# Designing a minibinder for a DUF2380 domain

How can a helical binder cover a surface where greasy side chains lie among polar and charged ones? Burying hydrocarbon is favorable, but a polar group stripped of water needs a new partner. A patch of strands and loops on an alphaproteobacterial DUF2380 domain-containing protein poses this problem.

Target: MSHQLFLGALACALLLGAPARADQLPVAVFDIEFINFSQEAEFGATNEAEQARARMLSVAFRDLLQESGRYKLVDMAAAQDDIELHGNPFRCNACESKIARSLGAERSFTGGVQKLSVLVQTIIIRERDASTGEILAQYQTDIRGNTDVAWRRGLEWLMRNRMLPGTAALDIE

Starting binder, 79 residues: SEEARKALRKALKEAKKLGNIKEKLKAIDEAYKEFVDGGKVSEEDTVDAVFDEFKDLFKRHRALAVNGDLDASFFKLLQ

This is the structural model for those sequences.
């Protein structure tokens, strides 16, 4: 009873930043890849921790895109075989844009964390037009650490300050 | 400890003198292994030290990323 008066006003403020519209831009969001250019990769080192961290980033990226209210994320399940066949959607010369189009998306999101060294890592996000394969935007920033928290902070900073500035729904507590 | 943080900075300053970027990157990995994995310096302090000592490296790395050409072949060509 007492919380409804405060929640009503707060709910209005929160909803202003994320309208639920049927004409949200349909997008295909591919997994964020881990791309290892470091010397250890030349010797066949496994990167289980970074691979798992890239999967964590993929979940976070989709959640934040959805929370932004600008996009309708298409179901990627039907594309699983095509993604596996074509390999790395981030580095496949726009082959992922054809997959995105087949799923009804107008835009593809791909990305990667490129590692040159344990503390020299860049997160890169790329948007392409699904019909033409044209790069619409690319964003990147340095990651300040080799931990789950550091990678997530890098993603959140990139989304808040470069990709979707002024979107209150991306403020992470 | 303060002694470990000073040793880290000394190692990084020596690594800055290395002749090519591949050697510098390897030296950063070795410092991380010795000081962070070795429990001598926190990861946060080590990150701060590396970013402070290698500002020019990170500036060049960002410039390559902005150009959209962080291809493995291109990077290897620079080495």
């Amino acid at each position: 009873m007492s919380h409804q008066l405060f929640l009503g006003a707060l709910a209005c403020a929160l909803l202003l930043g994320a309208p639920a519209r049927a004409d949200q831009l349909p997008v295909a969001v591919f997994d964020i890849e881990f791309i290892n250019f470091s010397q250890e990769a030349e010797f066949g080192a496994t990167n289980e921790a970074e691979q798992a961290r890239a999967r964590m980033l993929s979940v976070a990226f989709r959640d934040l895109l959805q929370e932004s209210g600008r996009y309708k994320l298409v179901d990627m399940a039907a594309a699983q075989d095509d993604i596996e066949l074509h390999g790395n959607p981030f580095r496949c010369n726009a082959c992922e844009s054809k997959i995105a189009r087949s799923l009804g998306a107008e835009r593809s999101f791909t990305g990667g964390v490129q590692k040159l060294s344990v503390l020299v890592q860049t997160i890169i996000i790329r948007e392409r037009d699904a019909s033409t394969g044209e790069i619409l935007a690319q964003y990147q920033t340095d990651i300040r650490g080799n931990t789950d928290v550091a990678w997530r902070r890098g993603l959140e900073w990139l989304m808040r300050n470069r990709m979707l500035p002024g979107t209150a729904a991306l403020d992470i507590e | 400890s303060e002694e470990a943080r000073k040793a880290l900075r000394k190692a990084l300053k020596e690594a800055k003198k290395l002749g090519n970027i591949k050697e510098k990157l390897k030296a950063i990995d070795e410092a991380y292994k010795e000081f962070v994995d070795g429990g001598k310096v926190s990861e946060e302090d080590t990150v701060d030290a590396v970013f402070d000592e290698f500002k020019d490296l990170f500036k060049r790395h960002r410039a390559l990323a902005v150009n959209g050409d962080l291809d493995a072949s291109f990077f290897k060509l620079l080495q």

All structures and changes in binding here are computed, not measured. Mutations are always in the binder, and each variant is made from, and compared with, the best design so far.

## Variant 1

Problem: Tyr32 in helix 2 rests on target Val118 and Leu119, and Phe51 in helix 3 on target Asp142 and Arg144. Does Tyr32→Lys/Phe51→Leu undermine what the starting design does well?

Solution: Yes, predicted binding suffers badly. Both replacements keep those neighbors, but binder Glu43 loses its hydrogen bond to the target's Asn146 backbone. Lysine's charge may suit the greasy loop poorly.

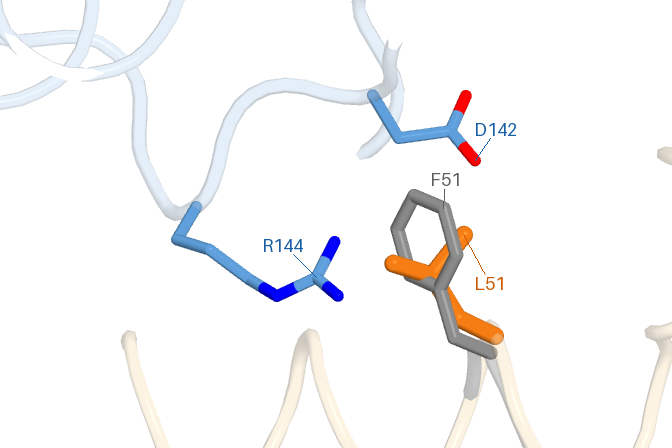
Phe51→Leu (old side chain gray, new orange) beside target Asp142 and Arg144 (blue), with the old binder laid onto the new pose. Here and below, any dashes link polar atoms that lie close in one sampled model; a bond that most other predictions lack is treated as absent in the text.

## Variant 2

Problem: His61 in helix 3 touches target Leu116 and hydrogen-bonds to Thr122. In a binder loop, Asn67 has no lasting contact and Gly68 grazes target Gln138. Would you call His61→Phe/Asn67→Gly/Gly68→Pro a stronger or weaker binder?

Solution: Much weaker, by prediction. Phe61 still meets Leu116 but cannot form the hydrogen bond. Altered loop flexibility may also contribute.

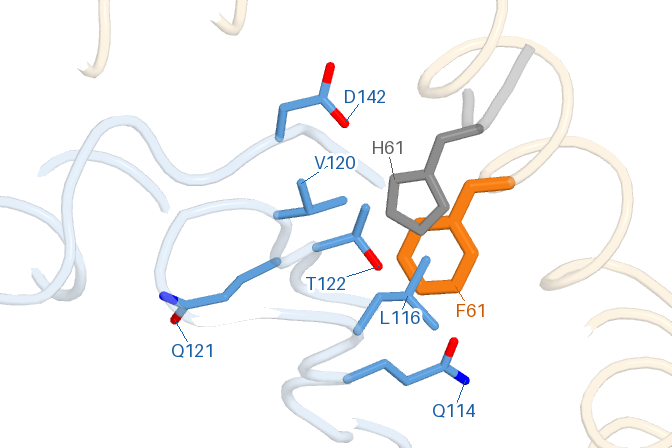
His61→Phe with target Leu116, Val120 and Thr122.

## Variant 3

Problem: Leu25 in helix 2 covers target Leu116, Ser117 and Val120. In helix 3, Phe58 covers target Leu119 and Val120, and Arg62 forms a salt bridge with target Asp142. Does Leu25→Phe/Phe58→Leu/Arg62→Gln strengthen or weaken the complex?

Solution: It greatly weakens the modelled complex. Phe25 keeps its partners, Leu58 hardly reaches the target, and Gln62 makes a backbone hydrogen bond with target Gln140. Losing the salt bridge and His61's hydrogen bond probably hurts.

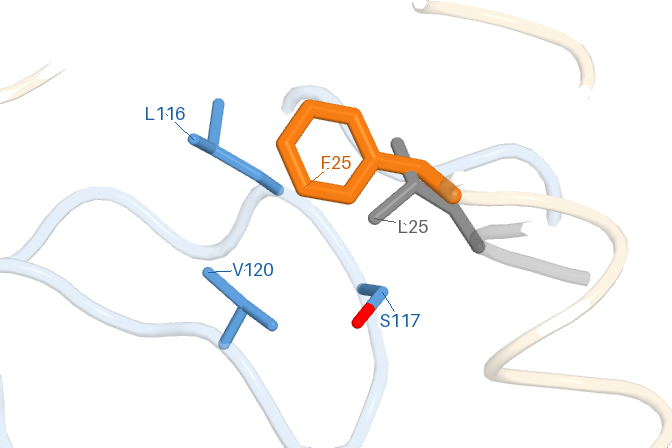
Leu25→Phe with target Leu116, Ser117 and Val120.

## Variant 4

Problem: Leu25 and Tyr32 together cover target Leu116 through Val120, while Leu70 in helix 4 meets target Gln114 and Ile124. Would Leu25→Pro/Tyr32→Arg/Leu70→Phe lose grip?

Solution: Yes, its predicted grip loosens sharply, and no reliable bound arrangement emerges. Proline may distort helix 2, though its effect is not isolated.

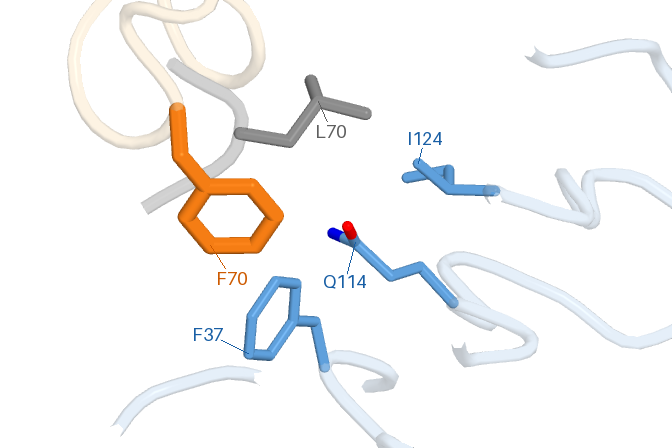
Leu70→Phe laid onto the earlier design's pose, near target Phe37, Gln114 and Ile124.

## Variant 5

Problem: Arg62 pairs with target Asp142, and Phe75 in helix 4 brushes target Phe37. Does Arg62→Met/Phe75→Met undermine the interface?

Solution: Yes, computed binding declines. Met62 lies along target Gln140 through Asp142, and Met75 against Phe37. This packing apparently cannot repay two lost salt bridges, Arg62's and that between binder Asp48 and target Arg144.

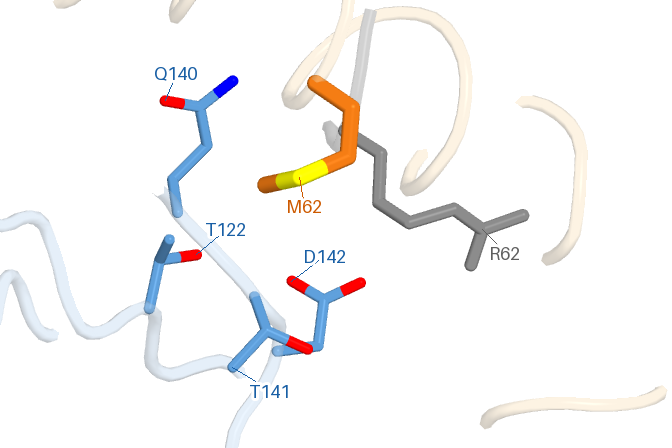
Arg62→Met with target Gln140, Thr141 and Asp142.

## Variant 6

Problem: Tyr32, Phe58 and His61 share the target's hydrophobic patch of Leu116, Val118, Leu119 and Val120. Is Tyr32→Lys/Phe58→Ser/His61→Arg a stronger or weaker binder?

Solution: Far weaker in the prediction, with no dependable placement. Two charged side chains and a small polar one probably cover this patch poorly.

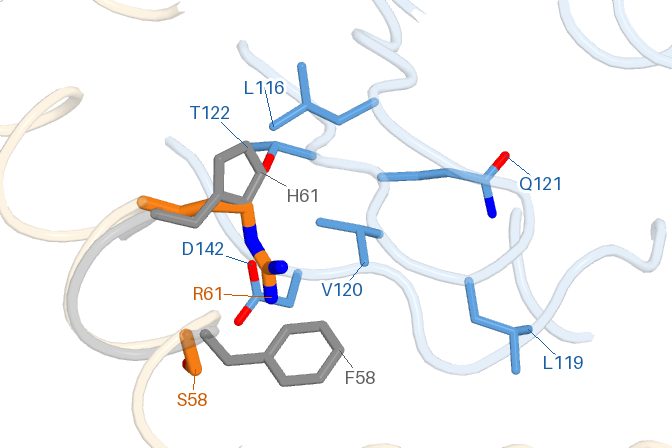
His61→Arg/Phe58→Ser laid onto the earlier design's pose, near target Leu116, Leu119, Val120 and Thr122.

## Variant 7

Problem: Leu25 and Tyr32 sit on that same patch, and Leu57 in helix 3 touches target Val120. Does Leu25→Phe/Tyr32→Trp/Leu57→Ala strengthen or weaken the complex?

Solution: It is predicted to weaken it severely, leaving the binding geometry uncertain. All three replacements are nonpolar, which suggests that shape matters as well as greasiness.

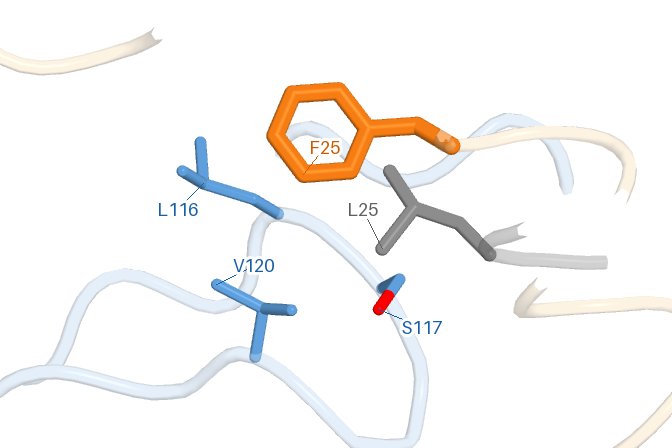
Leu25→Phe beside target Leu116, Ser117 and Val120.

## Variant 8

Problem: His61 engages target Leu116 and Thr122, Leu70 meets target Gln114 and Ile124, and Ala72 in helix 4 has no regular partner. Would His61→Phe/Leu70→Val/Ala72→Ser lose grip?

Solution: Yes, its modelled grip loosens. Phe61 spreads across target Leu116 and Val120 through Thr122, Val70 shifts to target Phe37, and Ser72 stays free. Broader packing may not replace histidine's hydrogen bond.

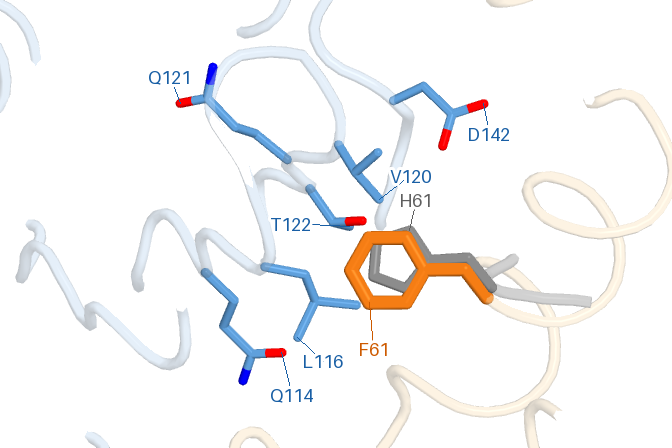
His61→Phe with target Leu116, Val120, Gln121 and Thr122.

## Variant 9

Problem: Ser42 in a loop and Phe74 in helix 4 lack steady contacts, while Phe75 skims target Phe37. Does Ser42→Thr/Phe74→Val/Phe75→Arg undermine what the design does well?

Solution: No, it builds on it, and predicted binding improves. Val74 settles against Phe37, and His61 also reaches target Gln121. Thr42 and Arg75 make no lasting contact. Helix 4 may fit better, though no single mutation can be credited. All three carry forward.

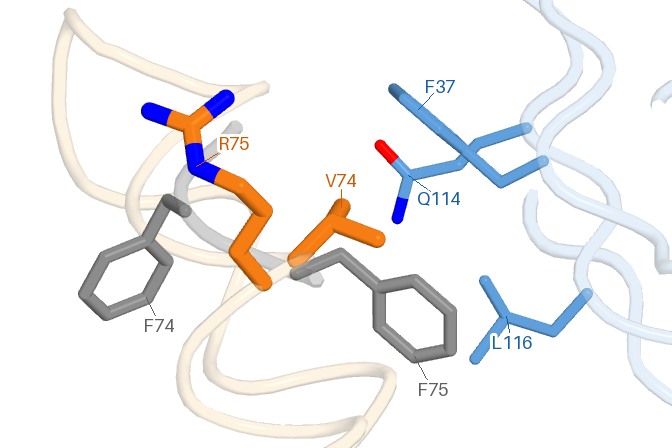
Phe74→Val/Phe75→Arg near target Phe37, Gln114 and Leu116, with the old binder laid onto the new pose.

## Variant 10

Problem: Along helix 3, Val50 touches target Leu119, Phe58 covers target Leu119, Val120 and Asp142, and Val66 grazes target Gln138. Would Val50→Phe/Phe58→His/Val66→Ser be a stronger or weaker binder?

Solution: Weaker, as computed. Phe50 adds Val120, His58 retains only Asp142, and Ser66 brushes target Gln140. Binder Val47 leaves Leu119 and Asp48 loses its salt bridge, so the losses plausibly outweigh the added packing.

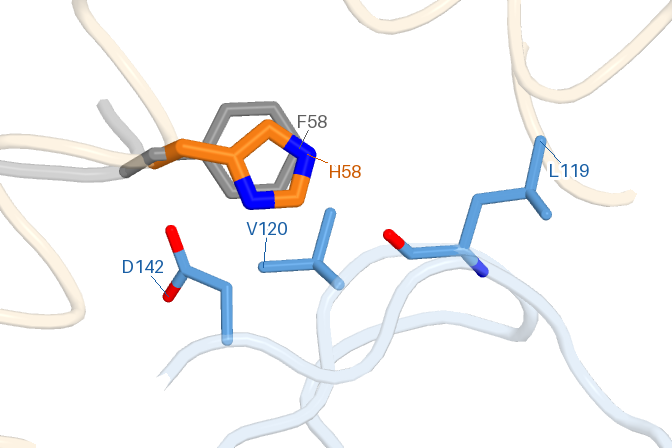
Phe58→His with target Leu119, Val120 and Asp142.

## Variant 11

Problem: Lys22 in helix 2 has a backbone hydrogen bond with target Gln39, and Phe58 covers target Leu119, Val120 and Asp142. Does Lys22→Arg/Phe58→Ile strengthen or weaken the complex?

Solution: It strengthens the modelled complex. Arg22 keeps the bond, Ile58 keeps Val120 and Asp142, and Arg62 gains target Thr141. These small shifts do not clearly explain the improvement. Both mutations join the best design so far.

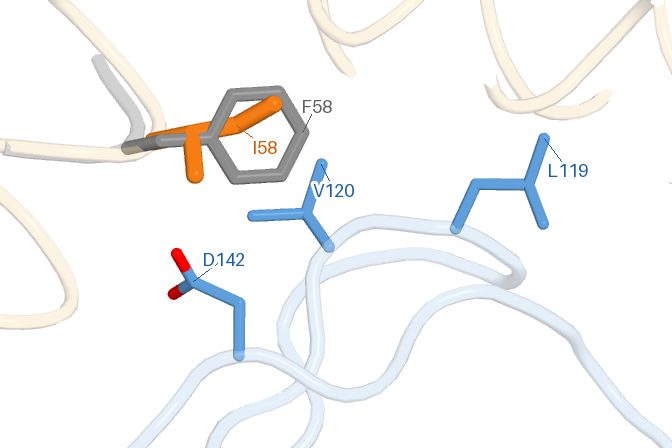
Phe58→Ile with target Leu119, Val120 and Asp142.

## Variant 12

Problem: Arg22 bonds with target Gln39, and Val47 in helix 3 lies against target Leu119 and Arg144. Would Arg22→His/Val47→Asp lose grip?

Solution: Yes, its expected grip loosens drastically, with no trustworthy bound structure. Burying a carboxylate against leucine may cost more than the nearby arginine returns.

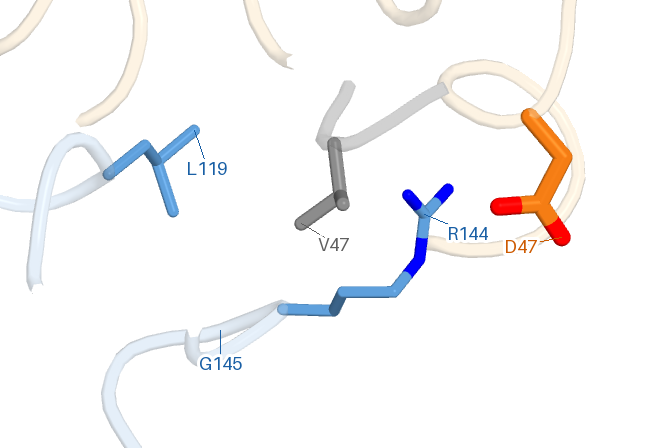
Val47→Asp laid onto the earlier design's pose, near target Leu119, Arg144 and Gly145.

## Variant 13

Problem: In helix 3, Glu43 touches target Gly145 and bonds to the Asn146 backbone, while Asp48 pairs with target Arg144. Asp71 in helix 4 meets target Phe37. Does Glu43→His/Asp48→Gln/Asp71→Tyr undermine the interface?

Solution: Yes, predicted binding falls steeply. His43 makes only glancing contacts, and Gln48 trades the salt bridge for a hydrogen bond. Tyr71 adds a hydrogen bond to target Arg91, seemingly too little to offset the lost acids.

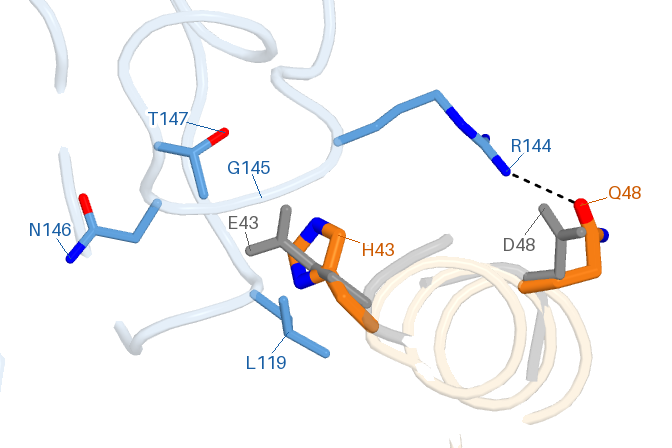
Glu43→His/Asp48→Gln with target Arg144, Gly145 and Asn146.

## Variant 14

Problem: Arg22 bonds with target Gln39, Arg62 pairs with target Asp142, and Leu78 in helix 4 touches target Leu116. Is Arg22→Ile/Arg62→Met/Leu78→Glu a stronger or weaker binder?

Solution: Much weaker, as modelled. Ile22 only grazes Gln39, Met62 packs without a salt bridge, and Glu78 leaves Leu116. Any of these losses could contribute.

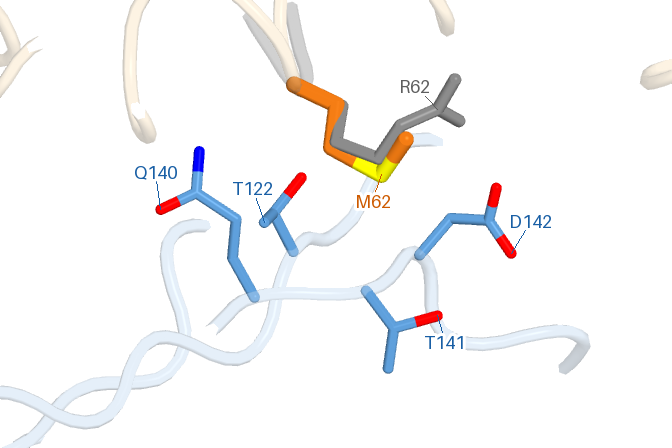
Arg62→Met beside target Gln140, Thr141 and Asp142.

## Variant 15

Problem: Asp29 in helix 2 hydrogen-bonds to target Ser117 and the Val118 backbone, close to the target's like-charged Glu40. Tyr32 covers target Val118 and Leu119, and Leu77 in helix 4 skims target Leu116. Does Asp29→Gly/Tyr32→Asp/Leu77→Arg strengthen or weaken the complex?

Solution: It greatly weakens the predicted complex, and the binder cannot be placed reliably. Removing the hydrogen-bonding side chain and the ring probably outweighs any relief of repulsion.

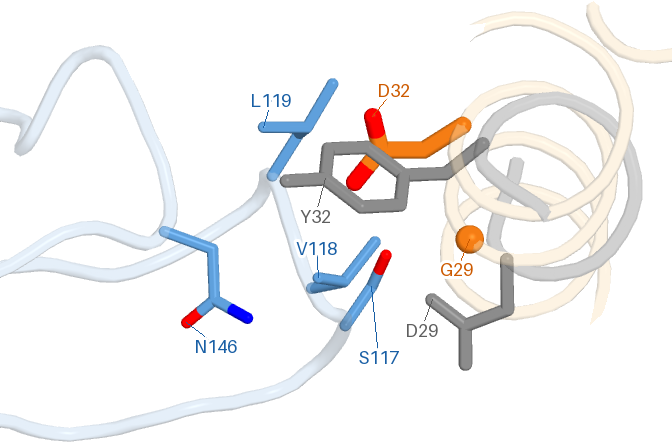
Tyr32→Asp/Asp29→Gly laid onto the earlier design's pose, near target Ser117, Val118 and Leu119.

## Variant 16

Problem: Phe51 rests on target Asp142 and Arg144, Val66 brushes target Gln138 and Gln140, and Leu70 meets target Gln114. Would Phe51→Asp/Val66→Gly/Leu70→Gly lose grip?

Solution: No, its computed grip stays about the same. Asp51 forms a salt bridge with Arg144, Gly66 makes backbone hydrogen bonds with target Arg126 and Gln138, and Gly70 loses contact. New polar bonds may balance lost packing. These mutations are not kept.

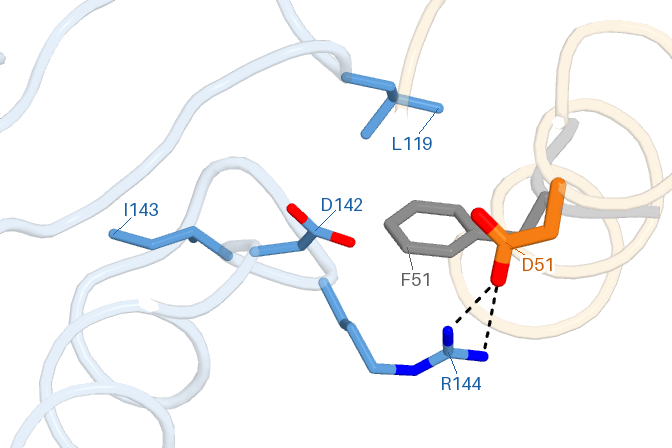
Phe51→Asp with target Leu119, Asp142 and Arg144.

## Variant 17

Problem: Ile28 in helix 2 grazes target Ser117, Leu119 and Val120. His61 now hydrogen-bonds to target Gln114 and Thr122, and Val74 touches target Phe37. Does Ile28→Trp/His61→Val/Val74→Ile undermine the best design so far?

Solution: Yes, predicted binding drops sharply, with no credible bound arrangement. Valine cannot supply histidine's hydrogen bonds, and tryptophan may crowd the interface.

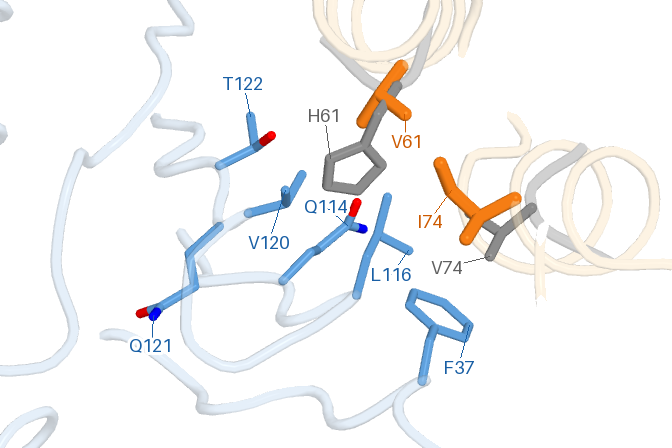
His61→Val/Val74→Ile with target Phe37, Gln114 and Thr122.

## Variant 18

Problem: Val47 touches target Leu119 and Arg144, His61 bonds to target Gln114 and Thr122, and Asp71 meets target Phe37. Would you call Val47→Glu/His61→Thr/Asp71→Lys a stronger or weaker binder?

Solution: Far weaker, by prediction. Glu47 adds target Gly145 and Lys71 keeps Phe37, but Thr61 touches only target Leu116 and Val120. Threonine may be too short to make those bonds, and a charge beside Leu119 may add a penalty.

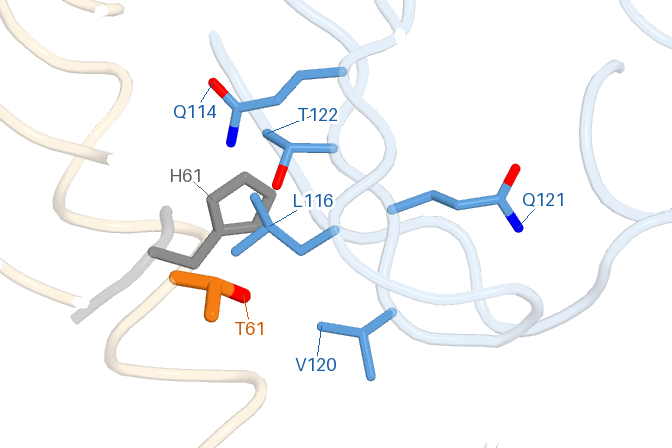
His61→Thr with target Gln114, Leu116, Val120 and Thr122.

## What this target wants

The best design overall is variant 11, carrying Lys22→Arg/Ser42→Thr/Phe58→Ile/Phe74→Val/Phe75→Arg. It is predicted to bind far better than the start, with a confidently modelled interface.

Final sequence: SEEARKALRKALKEAKKLGNIREKLKAIDEAYKEFVDGGKVTEEDTVDAVFDEFKDLIKRHRALAVNGDLDASVRKLLQ

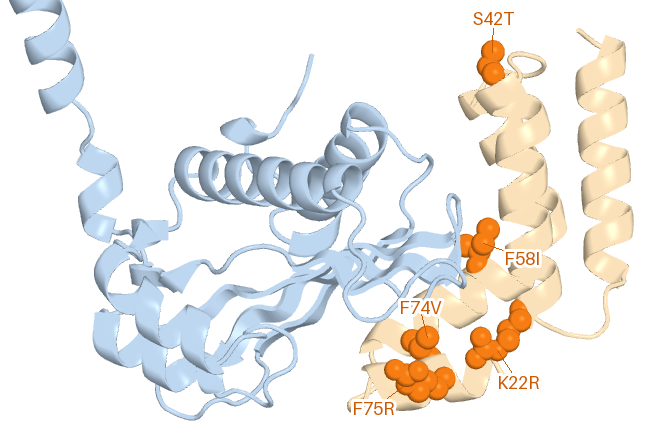
The final complex, with the target pale blue, the binder pale orange and side chains that differ from the start as orange spheres.

Because mutations come in groups, preferences at single positions remain inferences. The predictions favor close-fitting, largely nonpolar cover for target Leu116 and Val118 through Val120, supplied by binder Leu25, Tyr32, Val47, Val50, Ile58 and Leu78. Binder Val74 adds a compact contact with target Phe37.

They also favor matched polar partners. Binder Asp29 bonds to target Ser117 and the Val118 backbone, Glu43 to the target's Asn146 backbone, and His61 to target Gln114 and Thr122. Binder Asp48 and Arg62 offer opposite charges to target Arg144 and Asp142, respectively.

The predictions disfavor variants that put charge at binder position 32 or 47, place polar residues at 58, add proline or bulkier rings to helix 2, or replace His61 or Arg62. Positions 51, 66 and 70 appear more negotiable when new polar bonds make up for lost packing.